Engineer: The target is a virion structural protein from Derbicusvirus, possibly a single domain of it: MLRSVYLEDQLMAHGAQGHQVDDFLKKARIIYRKNKRKQSAATHVNCEWQWDVKIGHGKNTIAYRLLDIDVLLRGTTIVMSHDTTFDSFDAIQLVIRNTTLRDIDQLNIYPPRYDAKRKQYYVRVSAKPNSFVYKSGARLYLRFSK

The starting design is a 64-residue minibinder: MSENLYRIAEALEEAIREAEESGDDGLLDVEVPLPDGTTFVLDNVTVEDLKEKYRAIQSYLESQ

Computed backbone of the complex, before any changes:
């Protein structure tokens, strides 16, 4: 079953009412999902697609944009508390508490790695391949304050 | 409900106000100490990036 607060919001934005949301979600599947977004060098101004995914069944379909993890995490670094180490921190809780990425079942959250160029640790967060909520991926940068 | 996100939103609103009042259109750094001892940091972001993140957080908080 495809269920998330984000999908329910998209359904209501497309005119669905409460009981119609439940009926839709019981039958819906992903019809089409765009796996990458192209940005033409010739048109720097408008590279936003109108939709990334189409879901539904039969004629009862909606199309909407996926939440772009790269945009949502852009520029973000979390400086950890003094008590936190590699072995003690919880990447899922970090994401839940400090970002709007709440549909954890739609994400791959990888073990921390070191970016030698930035001299910072990071957790890579990416959309699962068939996510109906998220697209792309990004590095959530970390600094252990010690 | 996340206390961290409320504090971040408060700080972003203030940073946006200050940047607009000063006419600052360059890159900004924002640091937000949080009650759990972490610090939320935005490095090298524009005012538009701040607004975009502020809107995303407010939309999330309103959906709670």
């Amino acid at each position: 079953m495809l269920r998330s607060v984000y999908l329910e919001d998209q359904l209501m934005a497309h005119g669905a009412q409460g009981h119609q949301v439940d009926d839709f979600l019981k039958k819906a599947r992903i019809i089409y999902r765009k796996n990458k977004r192209k940005q033409s060098a010739a048109t720097h101004v408008n590279c936003e697609w109108q939709w990334d995914v189409k879901i539904g069944h039969g004629k009862n379909t909606i199309a909407y944009r996926l939440l772009d993890i790269d945009v949502l995490l852009r520029g973000t670094t979390i400086v950890m508390s003094h008590d936190t180490t590699f072995d003690s921190f919880d990447a899922i809780q970090l994401v839940i508490r400090n970002t709007t990425l709440r549909d954890i079942d739609q994400l791959n959250i990888y073990p921390p790695r070191y970016d030698a160029k930035r001299k910072q640790y990071y957790v890579r967060v990416s959309a699962k391949p068939n996510s109906f909520v998220y697209k792309s991926g990004a590095r959530l940068y970390l600094r252990f304050s010690k | 409900m996340s206390e961290n996100l409320y504090r971040i939103a408060e700080a972003l609103e203030e940073a946006i106000r200050e940047a607009e009042e000063s006419g600052d259109d360059g890159l900004l750094d924002v640091e937000v100490p949080l009650p759990d001892g972490t610090t939320f940091v935005l490095d090298n972001v524009t005012v538009e990036d701040l607004k975009e993140k502020y809107r995303a957080i407010q939309s999330y908080l309103e959906s709670q």

What does the site look like?

Analyst: Binder strand 2 pairs with a target strand, with backbone hydrogen bonds from T39, V41 and D43 to target V79, T77 and G75. On binder helix 1, N4 and L5 meet target N98, and loop residue D36 forms a salt bridge with target R97. On helix 2, K53 bonds to the backbone of target L72, while Y60 and S63 reach target R102. These structures and all the changes in binding are computed, not measured.

Engineer: What does L42T do in strand 2?

Analyst: Predicted binding is about unchanged, so the starting design remains the incumbent, the best so far. Leucine rests against target T76, whereas threonine only grazes R74, G75 and T76. Shifts elsewhere may compensate, including a new contact between binder E52 and target V71.

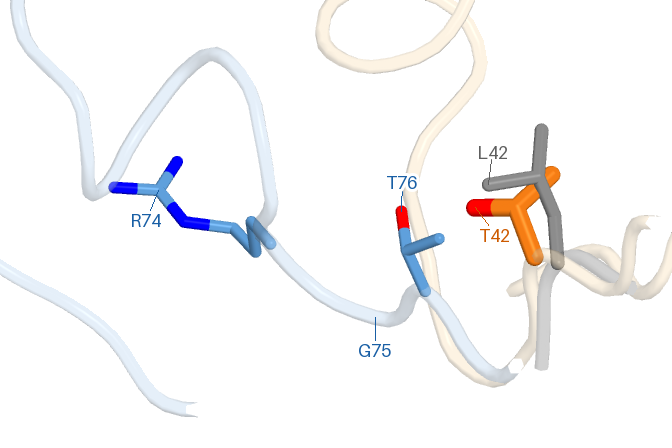
L42T beside target R74, G75 and T76, with the old side chain gray, the new one orange and target residues blue. The close-ups each come from a single predicted structure, whose polar contacts are dashed; the text counts only contacts that most of the models share.

Engineer: And S2Q+D36W+V41N?

Analyst: The calculation strongly disfavors it, and the variant has no reliable placement. Binder S2 has no lasting contact to lose, but tryptophan cannot keep D36's salt bridge to target R97, and asparagine may suit the strand beside target T77 less well than valine. Their effects cannot be separated.

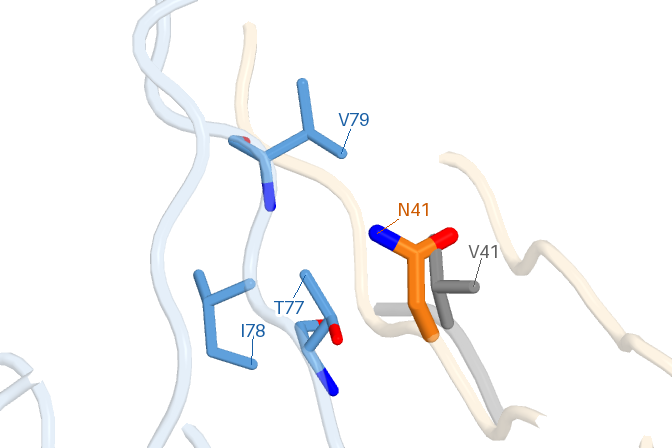
V41N laid onto the earlier pose, near target T77, I78 and V79.

Engineer: What about E52D in helix 2?

Analyst: It is computed to be neutral and is not kept. Glutamate only brushes target V71 and the shorter aspartate makes no steady contact, so little seems to be at stake.

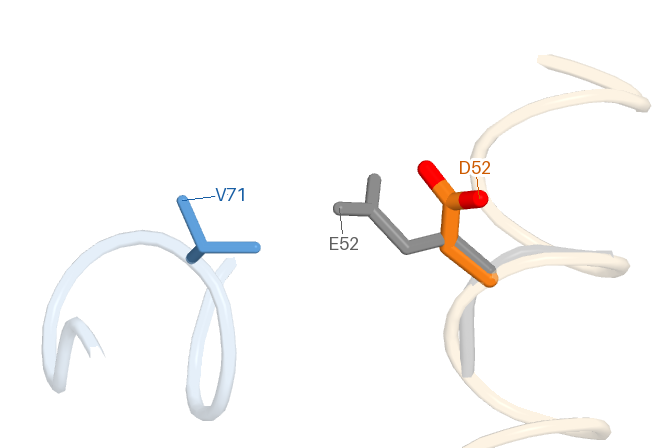
E52D near target V71.

Engineer: How does N4Q fare in helix 1?

Analyst: Predicted affinity is lower. Asparagine hydrogen-bonds to target N98, while the glutamine variant cannot be positioned confidently. Both carry an amide, which suggests that the extra length fits poorly.

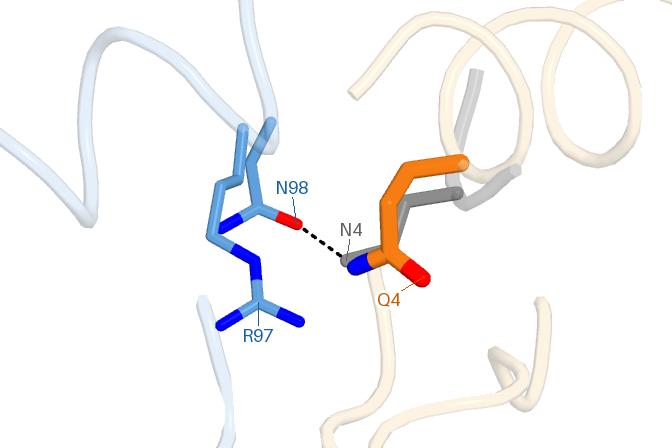
N4Q beside target R97 and N98.

Engineer: What happens with T39R in strand 2?

Analyst: Predicted binding is improved, and this becomes the incumbent. Like threonine, arginine lies against target V79 and keeps the backbone bond to it. Binder T38 and E52 pick up contacts with target M80 and V71, but each also appears in a neutral variant, so the contacts do not clearly explain the gain.

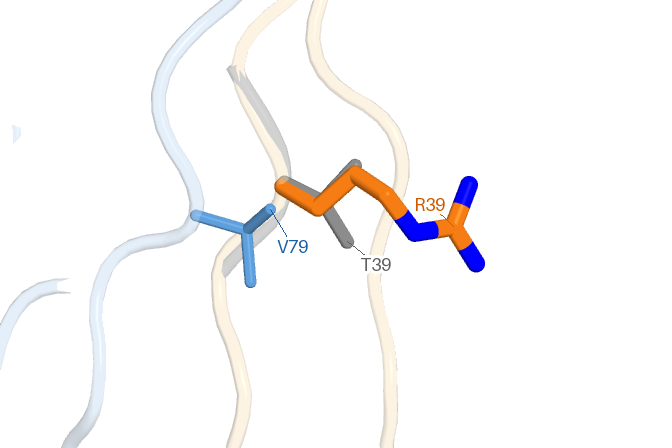
T39R beside target V79.

Engineer: On that background, what does L34K do in strand 1?

Analyst: It is computed to be highly unfavorable, with no dependable pose. Leucine hardly reaches target N98, so its role may be to support the binder's own fold, where a charge could be hard to bury.

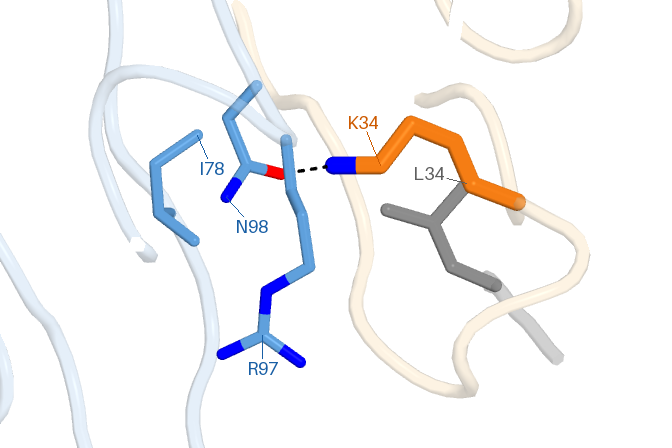
L34K near target I78, R97 and N98.

Engineer: And R39F?

Analyst: The calculation disfavors it. Arginine's contacts with target V79 give way to an uncertain pose. A rigid aromatic ring may be harder to accommodate there than a flexible chain.

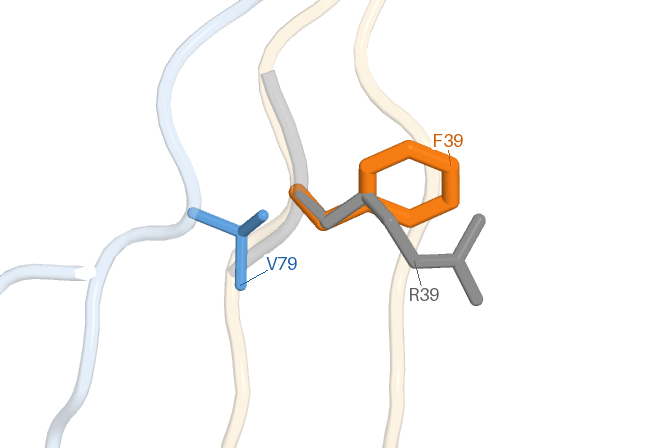
R39F beside target V79.

Engineer: What about K53E in helix 2?

Analyst: Predicted affinity is much lower, and no clear binding arrangement emerges. Lysine donates a hydrogen bond to the backbone of target L72, near the end of a helix. Exposed carbonyl oxygens there should welcome a positive group and repel glutamate.

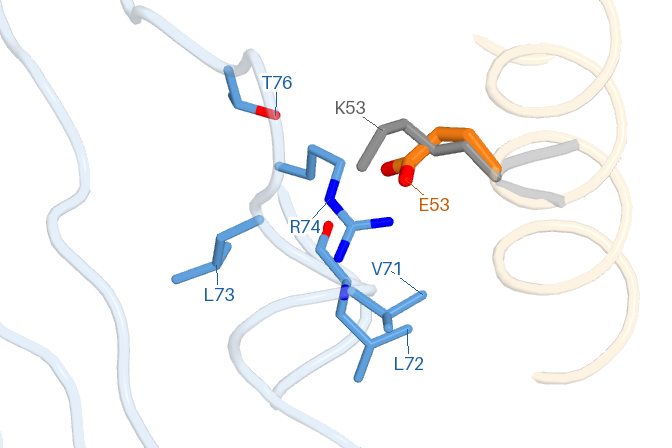
K53E laid onto the earlier pose, near target V71, L72, R74 and T76.

Engineer: How does I8H+F40Y+K53H compare?

Analyst: Predicted binding is sharply reduced, leaving the pose unresolved. In the incumbent, I8 skims target N98, F40 lies on target T76 and I78, and K53 bonds to target L72. The shorter, mostly neutral histidine may be a poor substitute for lysine, though any of the three mutations could contribute.

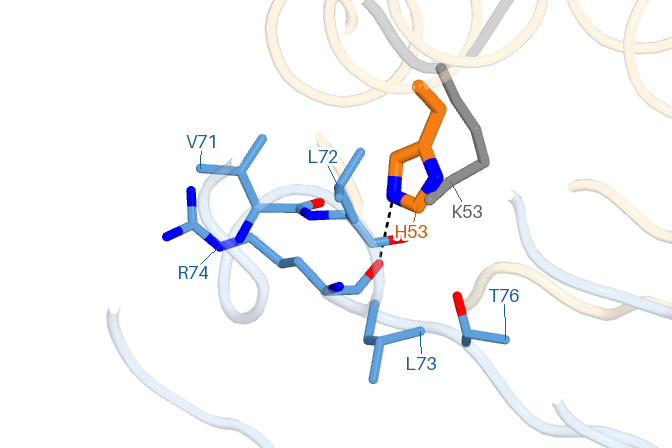
K53H near target V71, L72, R74 and T76.

Engineer: What does L5F do in helix 1?

Analyst: It is heavily disfavored by the calculation. Leucine fits against target N98 and T99, whereas the phenylalanine variant finds no convincing position. The ring may be too bulky for that spot.

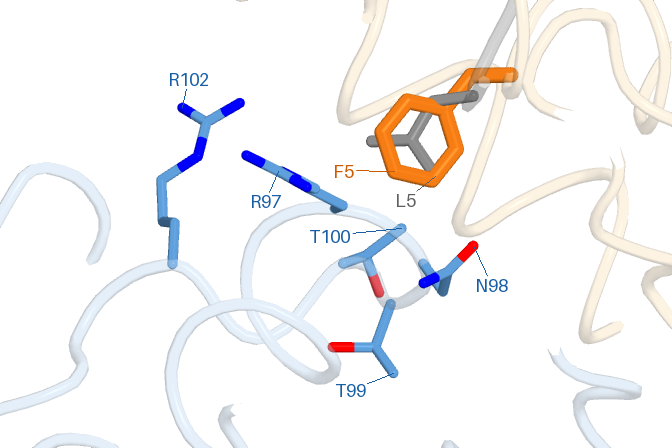
L5F near target R97, N98, T99 and R102.

Engineer: And N4Q, now with T39R present?

Analyst: Predicted affinity is far lower. Again a pose with binder N4 bonded to target N98 gives way to an uncertain one, so the preference for the shorter amide holds in both backgrounds.

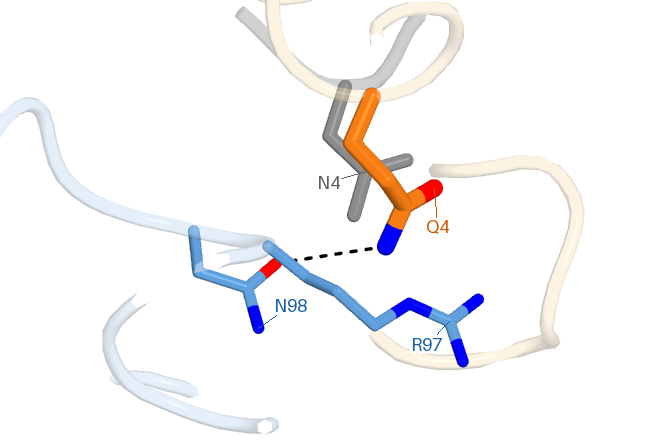
N4Q with target R97 and N98.

Engineer: What about S59I in helix 2?

Analyst: The calculation strongly favors it, and it joins T39R in the incumbent. Serine has no stable contact, but isoleucine reaches Y6 and D9 on a target helix, plausibly burying more surface. Elsewhere, binder L5 gains target R102 and binder I8 settles against target N98. Binder K53 shifts its bond from target L72 to V71, while binder T38 and Y60 lose touch with target M80 and T100.

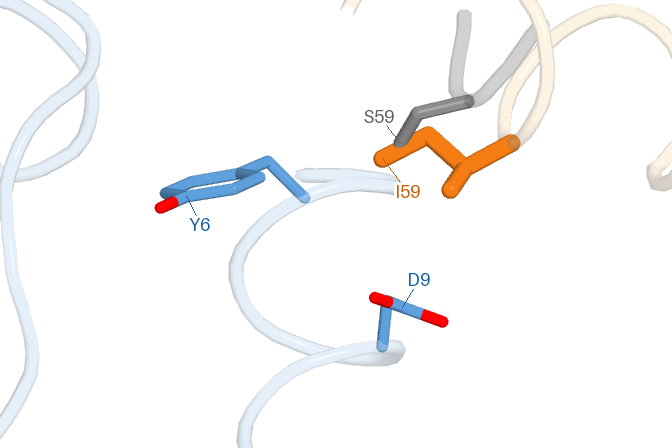
S59I beside target Y6 and D9, with the old binder laid onto the new pose.

Engineer: How does M1D+L5Q+F40V fare?

Analyst: Predicted affinity is higher, and all three are carried forward. Binder position 1 loses its contact with target R102. Where L5 lay across target R97, N98, T99 and R102, glutamine keeps R102 and hydrogen-bonds to the backbone of I96 and R97. Binder V40 retains target I78 and trades T76 for N98, and binder N4 moves its bond from target N98 to the R97 backbone. Satisfying exposed backbone with amides may help, but no mutation is isolated here.

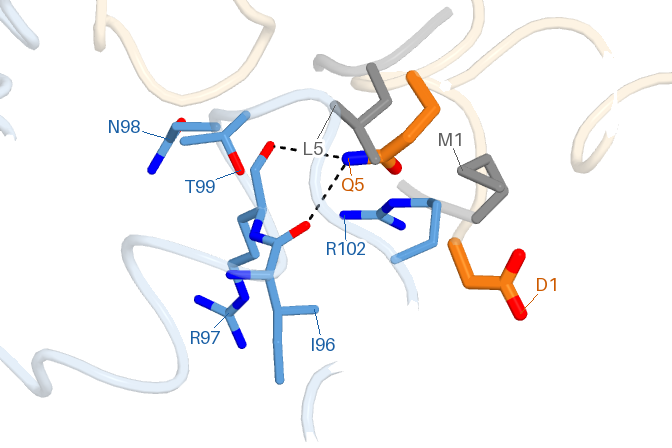
L5Q and M1D near target I96, R97, N98 and R102.

Engineer: And L34D+R39M+K53I?

Analyst: This is computed to be very unfavorable, with no trustworthy pose. In the incumbent, K53 bonds to target T76 and the backbone of V71, L72 and R74, which an isoleucine side chain cannot do. L34D also puts a charge at a possibly structural position, and R39M alters the side chain against target V79, so the cause may be shared.

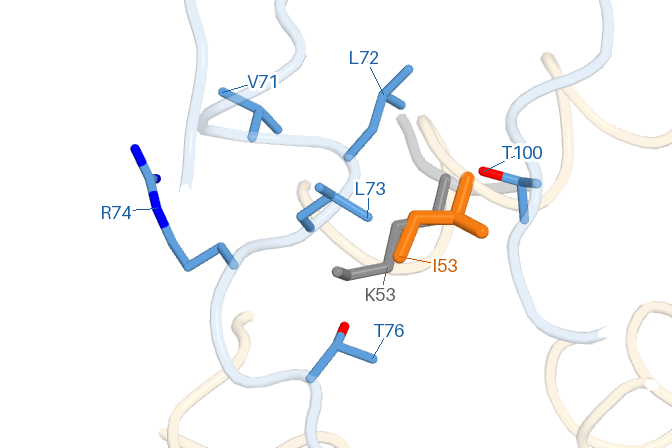
K53I laid onto the earlier pose, near target V71, L72, R74 and T76.

Engineer: What happens with Y60V in helix 2?

Analyst: Predicted binding is reduced. Tyrosine spans target V5, R102 and D103 and hydrogen-bonds to D103. Valine keeps only R102, probably because it lacks both the reach and the hydroxyl.

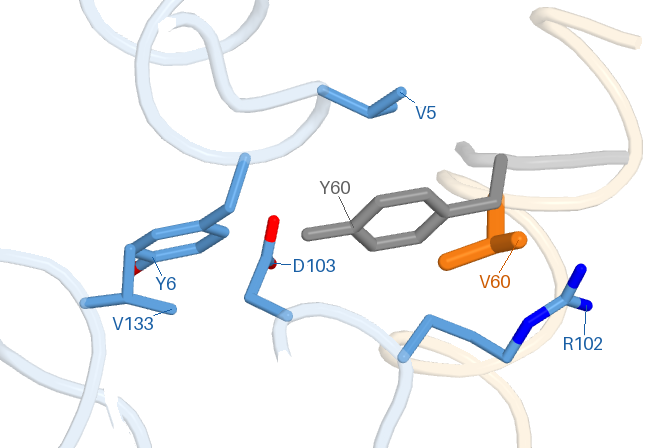
Y60V near target V5, R102 and D103.

Engineer: What about R39L?

Analyst: Predicted affinity is essentially the same, so arginine stays. Leucine preserves the backbone bond to target V79 but loses the packing there. It also removes a positive charge near target R143, and the two effects may cancel.

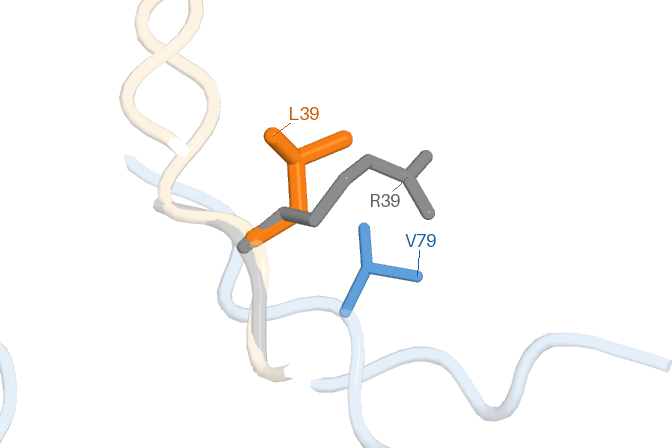
R39L beside target V79.

Engineer: How does I8D+A56P+I59V compare?

Analyst: The calculation disfavors it by a wide margin and cannot place it reliably. In the incumbent, I8 touches target N98, A56 sits against target L72, and I59 covers target V5, Y6 and D9. Aspartate adds charge at a packed position, proline probably distorts helix 2, and valine has less reach. Their separate contributions are unknown.

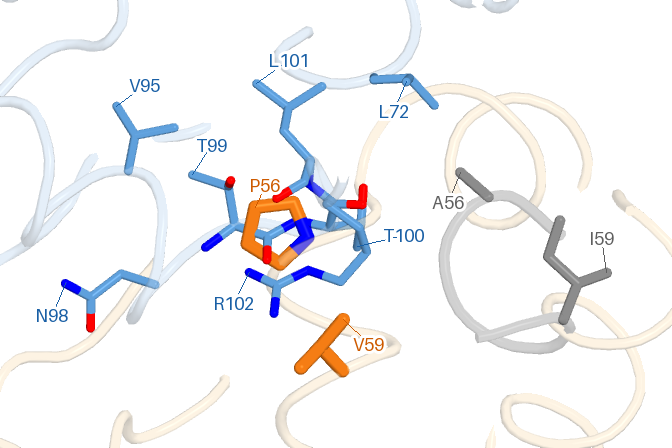
A56P and I59V laid onto the earlier pose, with target L72, T100 and R102.

Engineer: Which design comes out best overall?

Analyst: The one carrying M1D+L5Q+T39R+F40V+S59I, with a confidently modelled interface and much higher predicted affinity than the start: DSENQYRIAEALEEAIREAEESGDDGLLDVEVPLPDGTRVVLDNVTVEDLKEKYRAIQIYLESQ

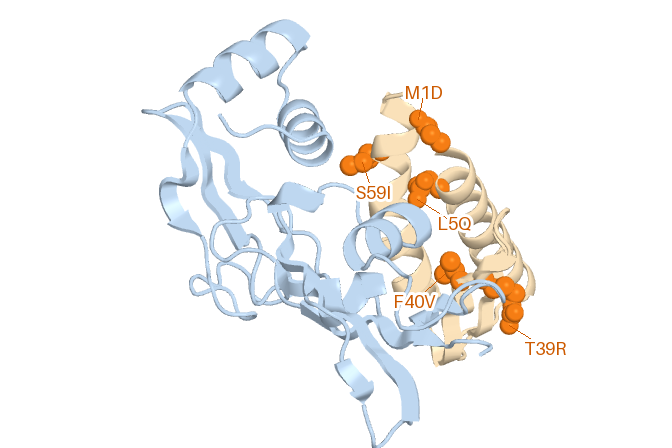
The final complex, with the target pale blue, the binder pale orange and side chains that differ from the start as orange spheres.

Engineer: So what does this target want from a binder?

Analyst: The predictions favor a strand whose positions 39, 41 and 43 pair with the backbone of target V79, T77 and G75, with a nonpolar residue at 40 against target I78. Arginine or leucine serves at 39, so a positive charge seems optional there.

On binder helix 2, they favor lysine at 53 for the carbonyls around target L72, isoleucine at 59 against target Y6 and D9, and tyrosine at 60 reaching target R102 and D103. On helix 1, they favor the short amide of asparagine at 4 and accept leucine or glutamine at 5, beside target R97 and N98.

They disfavor phenylalanine at binder position 5 or 39, glutamine at 4, a small side chain at 60, a charge at 34 and an acid at 53. Proline within helix 2 and loss of binder D36 also look risky, though that evidence comes only from combined mutations.